# An antibody Fv against a RelE/ParE family toxin

The starting design, an antibody Fv, sat against a helical face of a type II toxin-antitoxin system RelE/ParE family toxin from Comamonadaceae. All structures and outcomes here are model predictions, untested by experiment.

Target: MPCHVTWRPHALEQLAELVERIAAHDFAAARRLHDDLWQAPDPLTKDPMVVHKPSPFVEGQREIVVRPAYIVLYELDEVTKTATVTAVYHARQQRP

Starting design: VH: EVQLVESGGGLVQPGGSLRLSCAASGFTFSSYSMSWVRQAPGKGLEWVANIYGRGNTTYYLDSLKGRFTISRDNAKNSLYLQMNSLRAEDTAVYYCARGKTPFFSELDPWGQGTLVTVSS VL: DIQMTQSPSSLSASVGDRVTITCRASQGSIEYFAWYQQKPGKAPKLLLYAASKLQSGVPSRFSGSGSGTDFTLTISSLQPEDFATYYCQQYYSPGVTFGQGTKVEIK

Predicted complex (target, then binder):
Amino acid sequence: MPCHVTWRPHALEQLAELVERIAAHDFAAARRLHDDLWQAPDPLTKDPMVVHKPSPFVEGQREIVVRPAYIVLYELDEVTKTATVTAVYHARQQRP
Amino acid sequence: EVQLVESGGGLVQPGGSLRLSCAASGFTFSSYSMSWVRQAPGKGLEWVANIYGRGNTTYYLDSLKGRFTISRDNAKNSLYLQMNSLRAEDTAVYYCARGKTPFFSELDPWGQGTLVTVSS
Amino acid sequence: DIQMTQSPSSLSASVGDRVTITCRASQGSIEYFAWYQQKPGKAPKLLLYAASKLQSGVPSRFSGSGSGTDFTLTISSLQPEDFATYYCQQYYSPGVTFGQGTKVEIK
């Protein structure tokens, strides 16, 4: 039942971009946002059936809502027991 | 296998300049923050500078700001440290080290270091 | 910058002893603490991160604890290969700082 979490390079680039927009002006806020997004898929390592709803925009993926408007998208592969983070974005600025 | 290899160390006179390089392999370089950490002979570790994975944001030890410049070329998988106006107190082994995320994080792995000696 | 005070600066212990090294930050910090081991002539090696999480490949005799300003590295049963200098690090903010080191000598 436990899942391994991996990140696609594109998702890492999106995370970095979101954090860098803030970091020049407010490092503490950037640190908190980074950690919230980075740690968002952690519950999947214990229970991949944790309640995440299907993405309304990307077939076959699920979304994690972080704060009111940040989205972490992932795919779950039950055969390999791997959750792959595919995108990270702010819902009001950009969709996958 | 993740590897970091520093180069460019050597003997330089006070007031001189030196450019250190770190060649990275075995991972997607642009996805990770990178740091330089130095260690004077017989002394402890001192963080020098950090650069985010995309290279747009840098941070420096306050006392080195203006003299040292960290940069990266993601197309060449390379990290650099430009050191200007060198002083005897800059004598150290300089390590490059990888952060675990694109942002500030703990450092793993480290290179083997390159020695910089600033002496008349 | 956050100042890191590490103690003791050195110690001698026998194989099998429990060894404890402490690190104190000058300002309250969250659990953004790491511990490194450095053997003579070698680069540092990450042992623990996030105060208590064990890095892959590190023996379970190493453990970490603490929060706020006070953090502890423990070696539950010292082995001959643990002769080294140990450094703490906080990495919460850009003023990334290391403690001054603790040299562990085996008698």

Binder residues carry H: (heavy) or L: (light), numbered sequentially along each chain; unprefixed residues are the target's.

CDR-H3 lay at the centre: H:Phe103 nestled among Val19, Phe27, Ala30, Arg31 and His34, while H:Thr101 hydrogen-bonded to His34. CDR-H1 touched Leu12, CDR-H2 lay against Glu20, and the light chain met Phe27, Arg31 and Asp35.

## The aromatic residues around Arg31 and Glu20

L:Tyr91Trp + L:Tyr92Arg made predicted affinity fall sharply. Both tyrosines had hydrogen-bonded to Arg31 through the backbone, and the candidate could not be placed reliably. A positive charge beside Arg31 may have been repelled, though the pair did not isolate this.

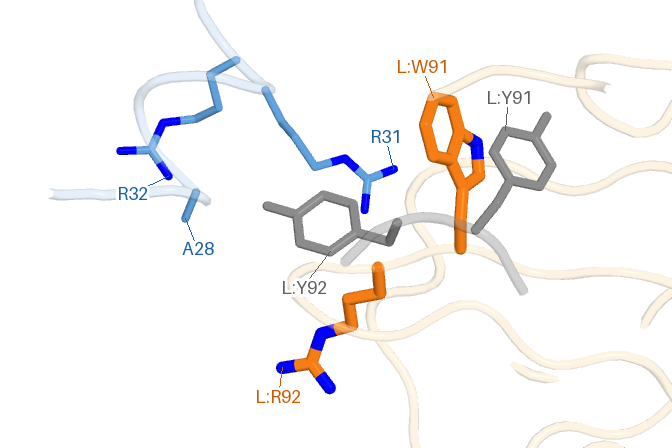
L:Tyr91Trp + L:Tyr92Arg near Ala28, Arg31 and Arg32, with old side chains gray, new ones orange and target residues blue. The close-ups each come from a single predicted structure, whose polar contacts are dashed; some don't hold up in repeat predictions, and the text doesn't count them.

H:Tyr52His + H:Phe104Trp was computed to be strongly unfavorable. H:Tyr52 had rested on Glu20 and Ala23, and H:Phe104 on Phe27, with a backbone hydrogen bond to Arg31. No dependable binding position emerged, leaving the cause unresolved.

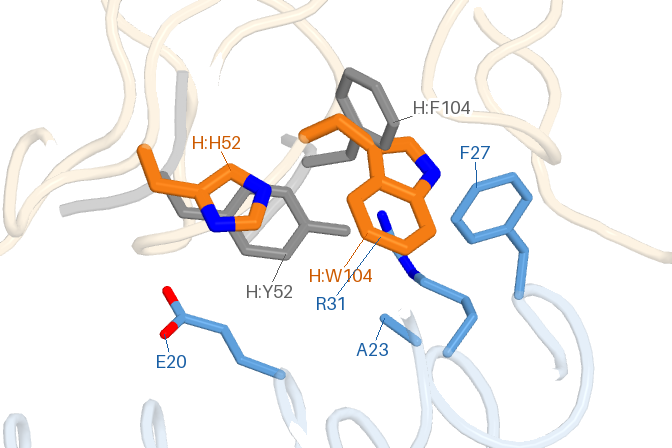
H:Tyr52His + H:Phe104Trp near Glu20, Ala23, Phe27 and Arg31.

## CDR-H1 and the hydrophobic centre

With H:Ser31Ala + H:Gly99Ala, predicted affinity rose, and this candidate became the running best. H:Ala31 kept serine's contact with Leu12 and added Glu13. H:Ala99 had no lasting target contact, but H:Pro102 moved from Leu12 onto Leu15 and Trp38, suggesting that the loop had resettled.

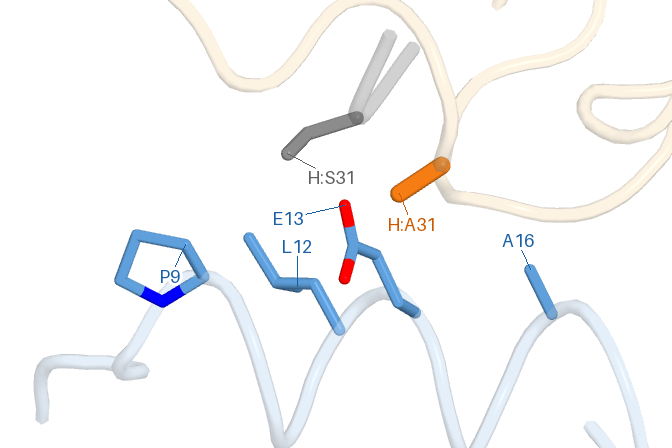
H:Ser31Ala near Pro9, Leu12, Glu13 and Ala16.

H:Tyr59Trp + H:Phe103Trp was expected to be a weaker binder. H:Trp59 remained peripheral, and H:Trp103 reached the same residues as phenylalanine. The light chain gained packing on Arg31 and Asp35, but H:Arg54 lost Glu20 and H:Tyr52 lost Ala23, perhaps because the extra bulk displaced CDR-H2.

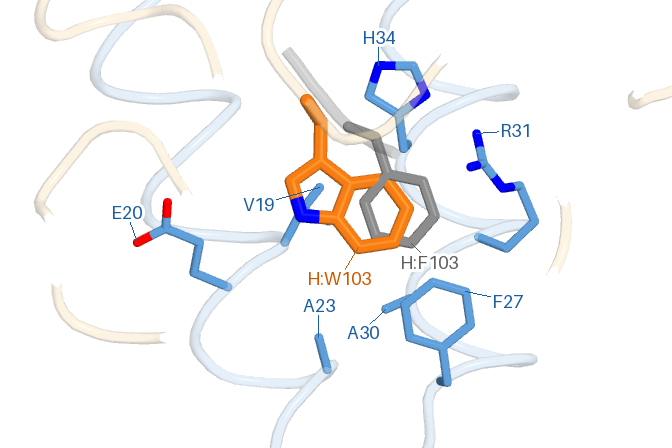
H:Phe103Trp among Val19, Glu20, Ala23, Phe27, Ala30, Arg31 and His34.

L:Tyr91Trp alone was predicted to be harmless, without improving on the running best. It traded a backbone hydrogen bond to Arg31 for packing on Phe27 and Arg31. This cast suspicion on L:Tyr92Arg in the earlier pair, although the heavy chain had since changed.

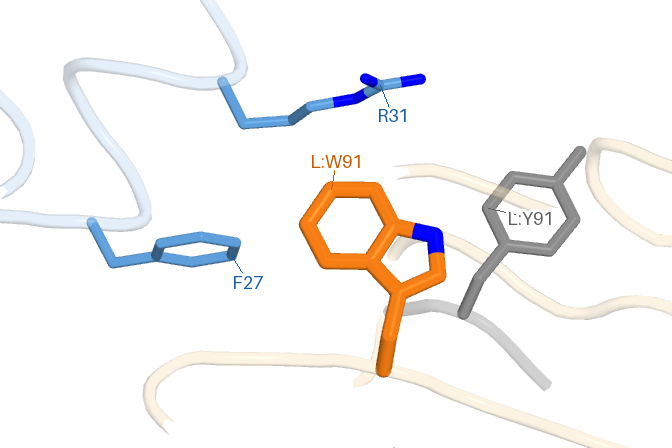
L:Tyr91Trp beside Phe27 and Arg31.

The reversal H:Ala31Ser was inferior by the score. Serine still touched Leu12 but lost Glu13. Alanine therefore contributed in its own right, probably because a methyl group suits these side chains' nonpolar carbons better than a hydroxyl does.

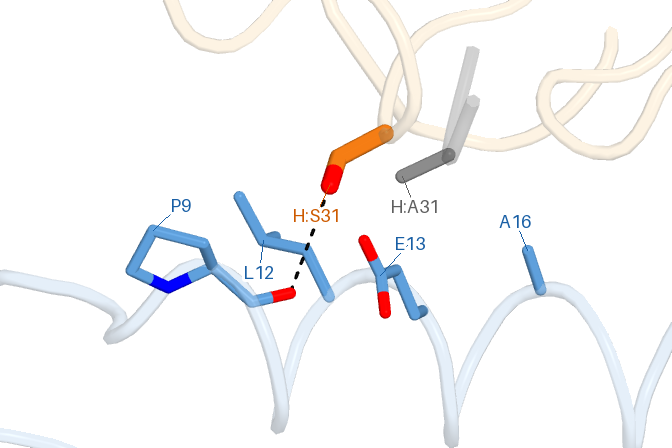
H:Ala31Ser near Pro9, Leu12, Glu13 and Ala16.

## The rim and the Phe27 patch

L:Tyr92Phe left predicted affinity essentially unchanged. Either ring only grazed Phe27 and Arg31, so the hydroxyl appeared dispensable.

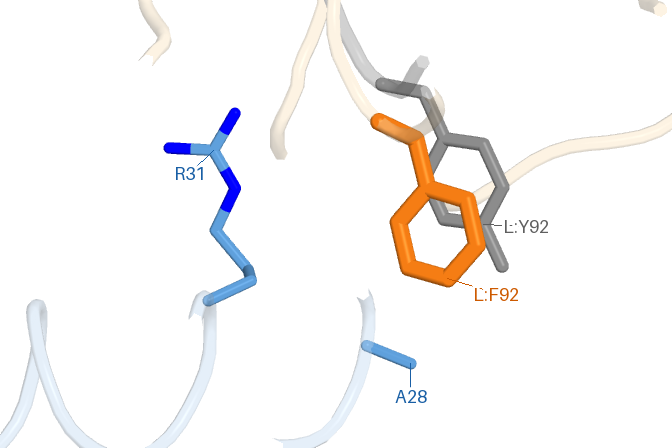
L:Tyr92Phe near Ala28 and Arg31.

H:Ser30Lys + L:Pro94Val was computed to be neutral. Lysine replaced a hydrogen bond to Glu13 with packing and a salt bridge, while valine took over proline's contact with Phe27. Salt bridges often gain little where water competes for the charges.

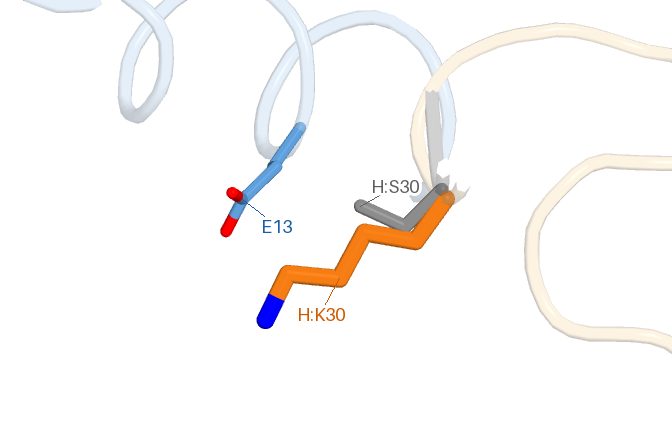
H:Ser30Lys beside Glu13.

H:Phe103Leu + L:Ser93Arg was predicted to be harmful. Leucine kept most of the ring's contacts but lost Ala30, and L:Arg93, like serine, merely brushed Phe27. A less completely filled patch was a plausible cause, but the arginine could also have contributed.

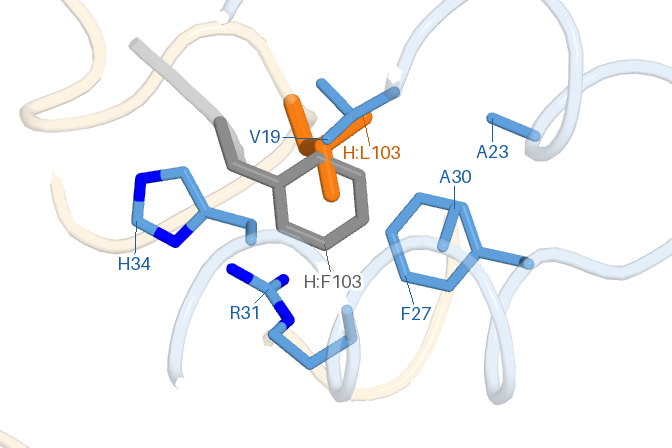
H:Phe103Leu among Val19, Ala23, Phe27, Ala30, Arg31 and His34.

H:Arg54Tyr was level with the running best by the score. Side-chain packing moved from Glu20 to Glu17, while the backbone hydrogen bond to Glu20 survived. A positive charge seemed unnecessary here at this stage.

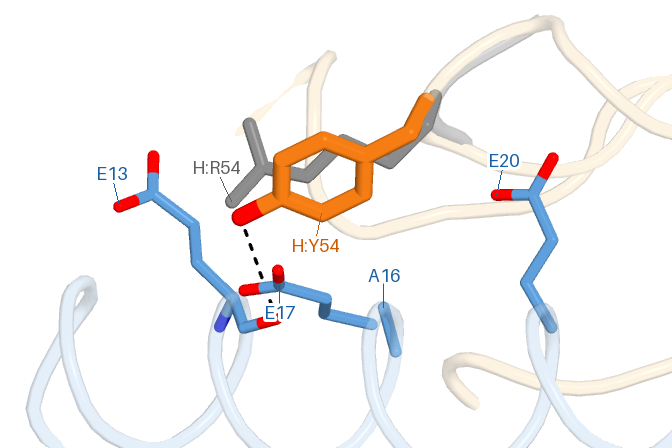
H:Arg54Tyr near Glu13, Ala16, Glu17 and Glu20.

Predicted affinity held steady with L:Ile30Leu. Neither isomer kept in contact with the target, consistent with a position outside the interface.

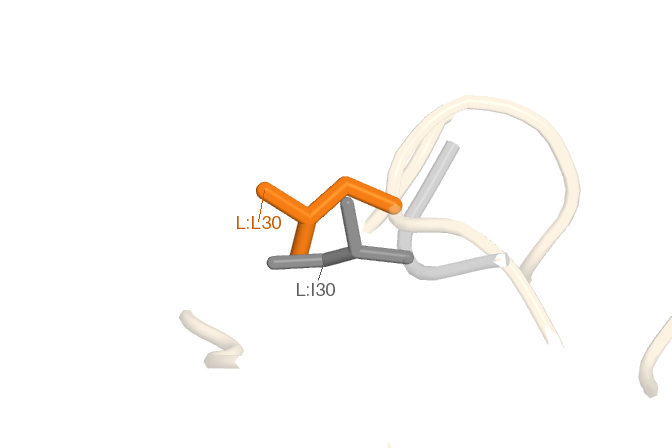
L:Ile30Leu, with no target residue close enough to be drawn.

## CDR-H3 and its neighbours

H:Tyr59Asp + H:Pro102Met lowered predicted affinity. H:Asp59 lost tyrosine's faint contacts, and methionine kept Leu15 but exchanged Trp38 for Ala16 and Val19. The binder shifted: H:Arg54 gained salt bridges to Glu13 and Glu20, while CDR-H1 lost contacts with Pro9 and Glu13. Proline's rigidity may have helped hold the earlier arrangement.

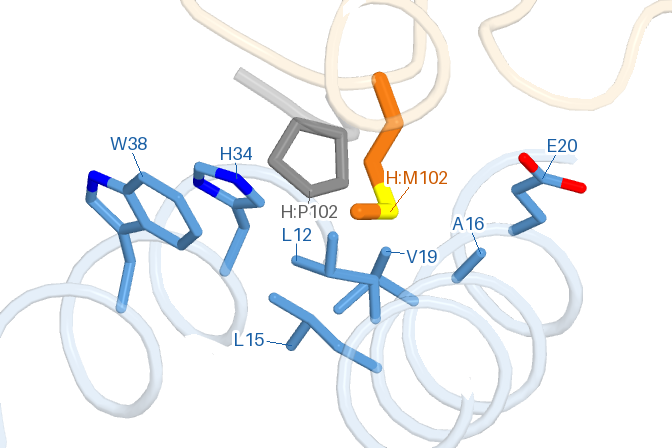
H:Pro102Met among Leu12, Leu15, Ala16, Val19, Glu20, His34 and Trp38.

H:Phe104Leu + H:Ser105Thr was computed to be favorable and became the running best. H:Leu104 gave up Phe27 and a backbone hydrogen bond to Arg31, packing instead against Arg31 and His34. L:Tyr92 also took over from L:Tyr91 in hydrogen-bonding to Arg31. Leucine may have fitted better, but H:Thr105, despite lacking stable target contact, could have shaped the loop.

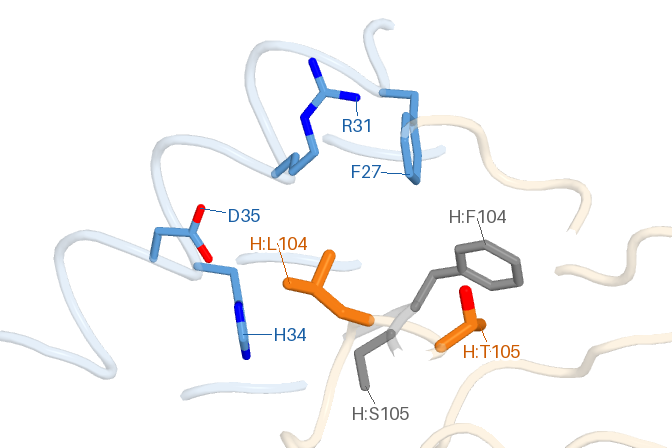
H:Phe104Leu + H:Ser105Thr near Phe27, Arg31, His34 and Asp35.

## CDR-H2 and the glutamates

H:Gly55Thr was expected to be a stronger binder and was carried forward. Glycine had scarcely reached Glu20; threonine packed against it and hydrogen-bonded through both backbone and side chain. Neighbouring H:Arg54 gained a salt bridge to Glu13 and packing on Ala16. A small hydroxyl-bearing side chain apparently suited the Glu20 carboxylate.

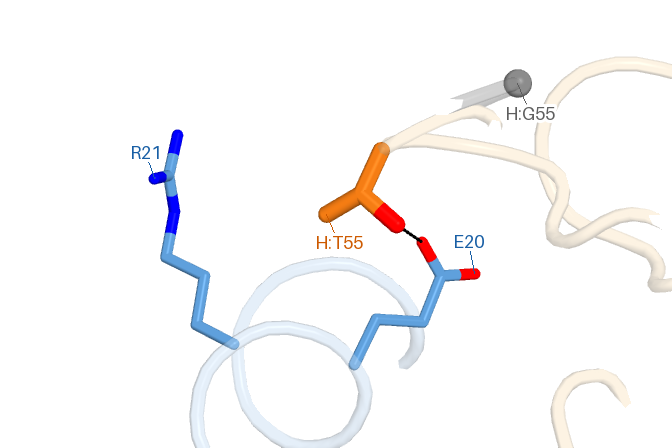
H:Gly55Thr near Glu20 and Arg21, with the old binder laid onto the new pose.

Predicted affinity fell steeply with H:Gly53Asp + H:Arg54Leu. Both original residues had offered backbone hydrogen bonds to Glu20, and the arginine had formed salt bridges with Glu13 and Glu17. The candidate had no reliable placement. Adding an acid while removing a base probably created repulsion, and losing glycine may have strained the turn.

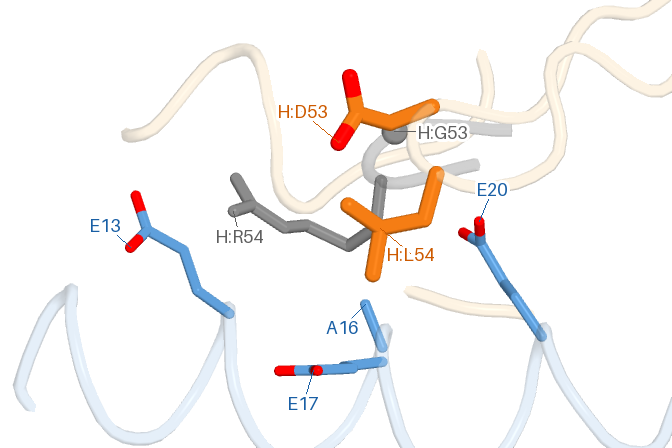
H:Gly53Asp + H:Arg54Leu near Glu13, Ala16, Glu17 and Glu20.

H:Ser30Ala + H:Tyr52Phe made little difference by the score. Alanine lost the hydrogen bond to Glu13, while phenylalanine kept Glu20 and added Ala23. In CDR-H3, H:Pro102 gained contacts and H:Leu104 lost them, so the changes may have balanced out.

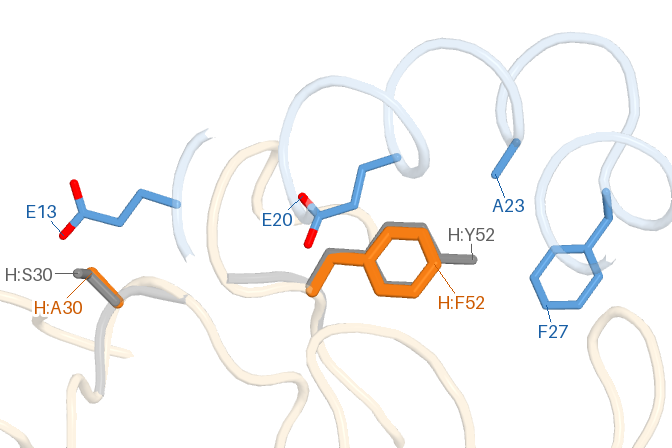
H:Ser30Ala + H:Tyr52Phe near Glu13, Glu20, Ala23 and Phe27.

## The central patch and CDR-L2

H:Phe103Glu + L:Lys53Pro was predicted to be very harmful. Glutamate touched only Val19 and Arg31, abandoning most of the ring's patch, and proline lost lysine's marginal contact with Gln39. H:Glu106 gained a salt bridge to Arg31, but H:Thr101 lost its His34 hydrogen bond, and both it and H:Pro102 left Trp38. A charge on this hydrophobic surface was the likelier cause, although it was not tried alone.

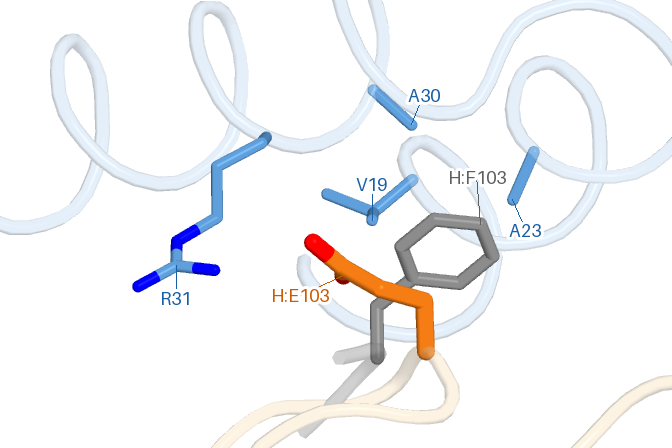
H:Phe103Glu near Val19, Ala23, Ala30 and Arg31, with the old binder laid onto the new pose.

## What the target wants from a binder

The best design overall carried H:Ser31Ala + H:Gly55Thr + H:Gly99Ala + H:Phe104Leu + H:Ser105Thr, with the light chain unchanged. It was expected to be a much stronger binder than the starting design, and its interface was confidently modelled.

Final design: VH: EVQLVESGGGLVQPGGSLRLSCAASGFTFSAYSMSWVRQAPGKGLEWVANIYGRTNTTYYLDSLKGRFTISRDNAKNSLYLQMNSLRAEDTAVYYCARAKTPFLTELDPWGQGTLVTVSS VL: DIQMTQSPSSLSASVGDRVTITCRASQGSIEYFAWYQQKPGKAPKLLLYAASKLQSGVPSRFSGSGSGTDFTLTISSLQPEDFATYYCQQYYSPGVTFGQGTKVEIK

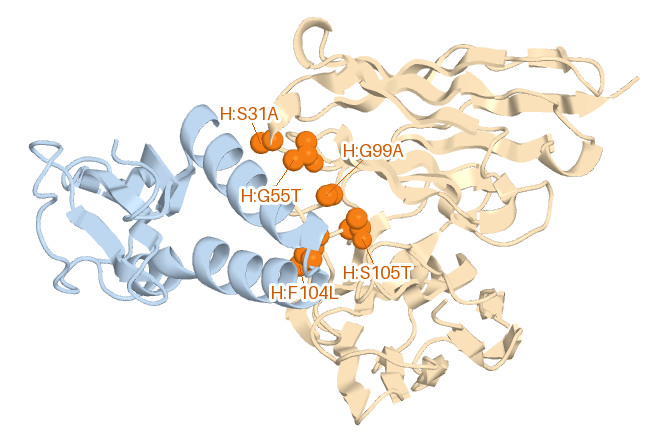
The whole final complex, with the target pale blue, the binder pale orange and side chains that differ from the start as orange spheres.

At the centre, the predictions favor a compact, largely hydrophobic CDR-H3: H:Phe103 on the patch around Val19, Phe27 and Ala30, H:Pro102 against Leu15 and Trp38, and H:Thr101 hydrogen-bonding to His34. They also favor H:Leu104 against Arg31 and His34, at least when paired with H:Thr105.

Along the glutamates, they favor small, nonpolar H:Ala31 beside Leu12 and Glu13, and hydrogen-bond donors around Glu20, from the H:Gly53 and H:Arg54 backbone and from H:Thr55. On the light-chain side, the best model kept L:Tyr32 and L:Tyr92 against Arg31, with the former hydrogen-bonding to Asp35. Position H:30 and the conservative light-chain replacements offered latitude but no computed gain.

The predictions argue against resizing or charging H:Phe103, removing H:Pro102, placing an acid among the glutamates, or placing a base at L:92 beside Arg31. Each of these warnings rests on paired replacements, so each remains an inference.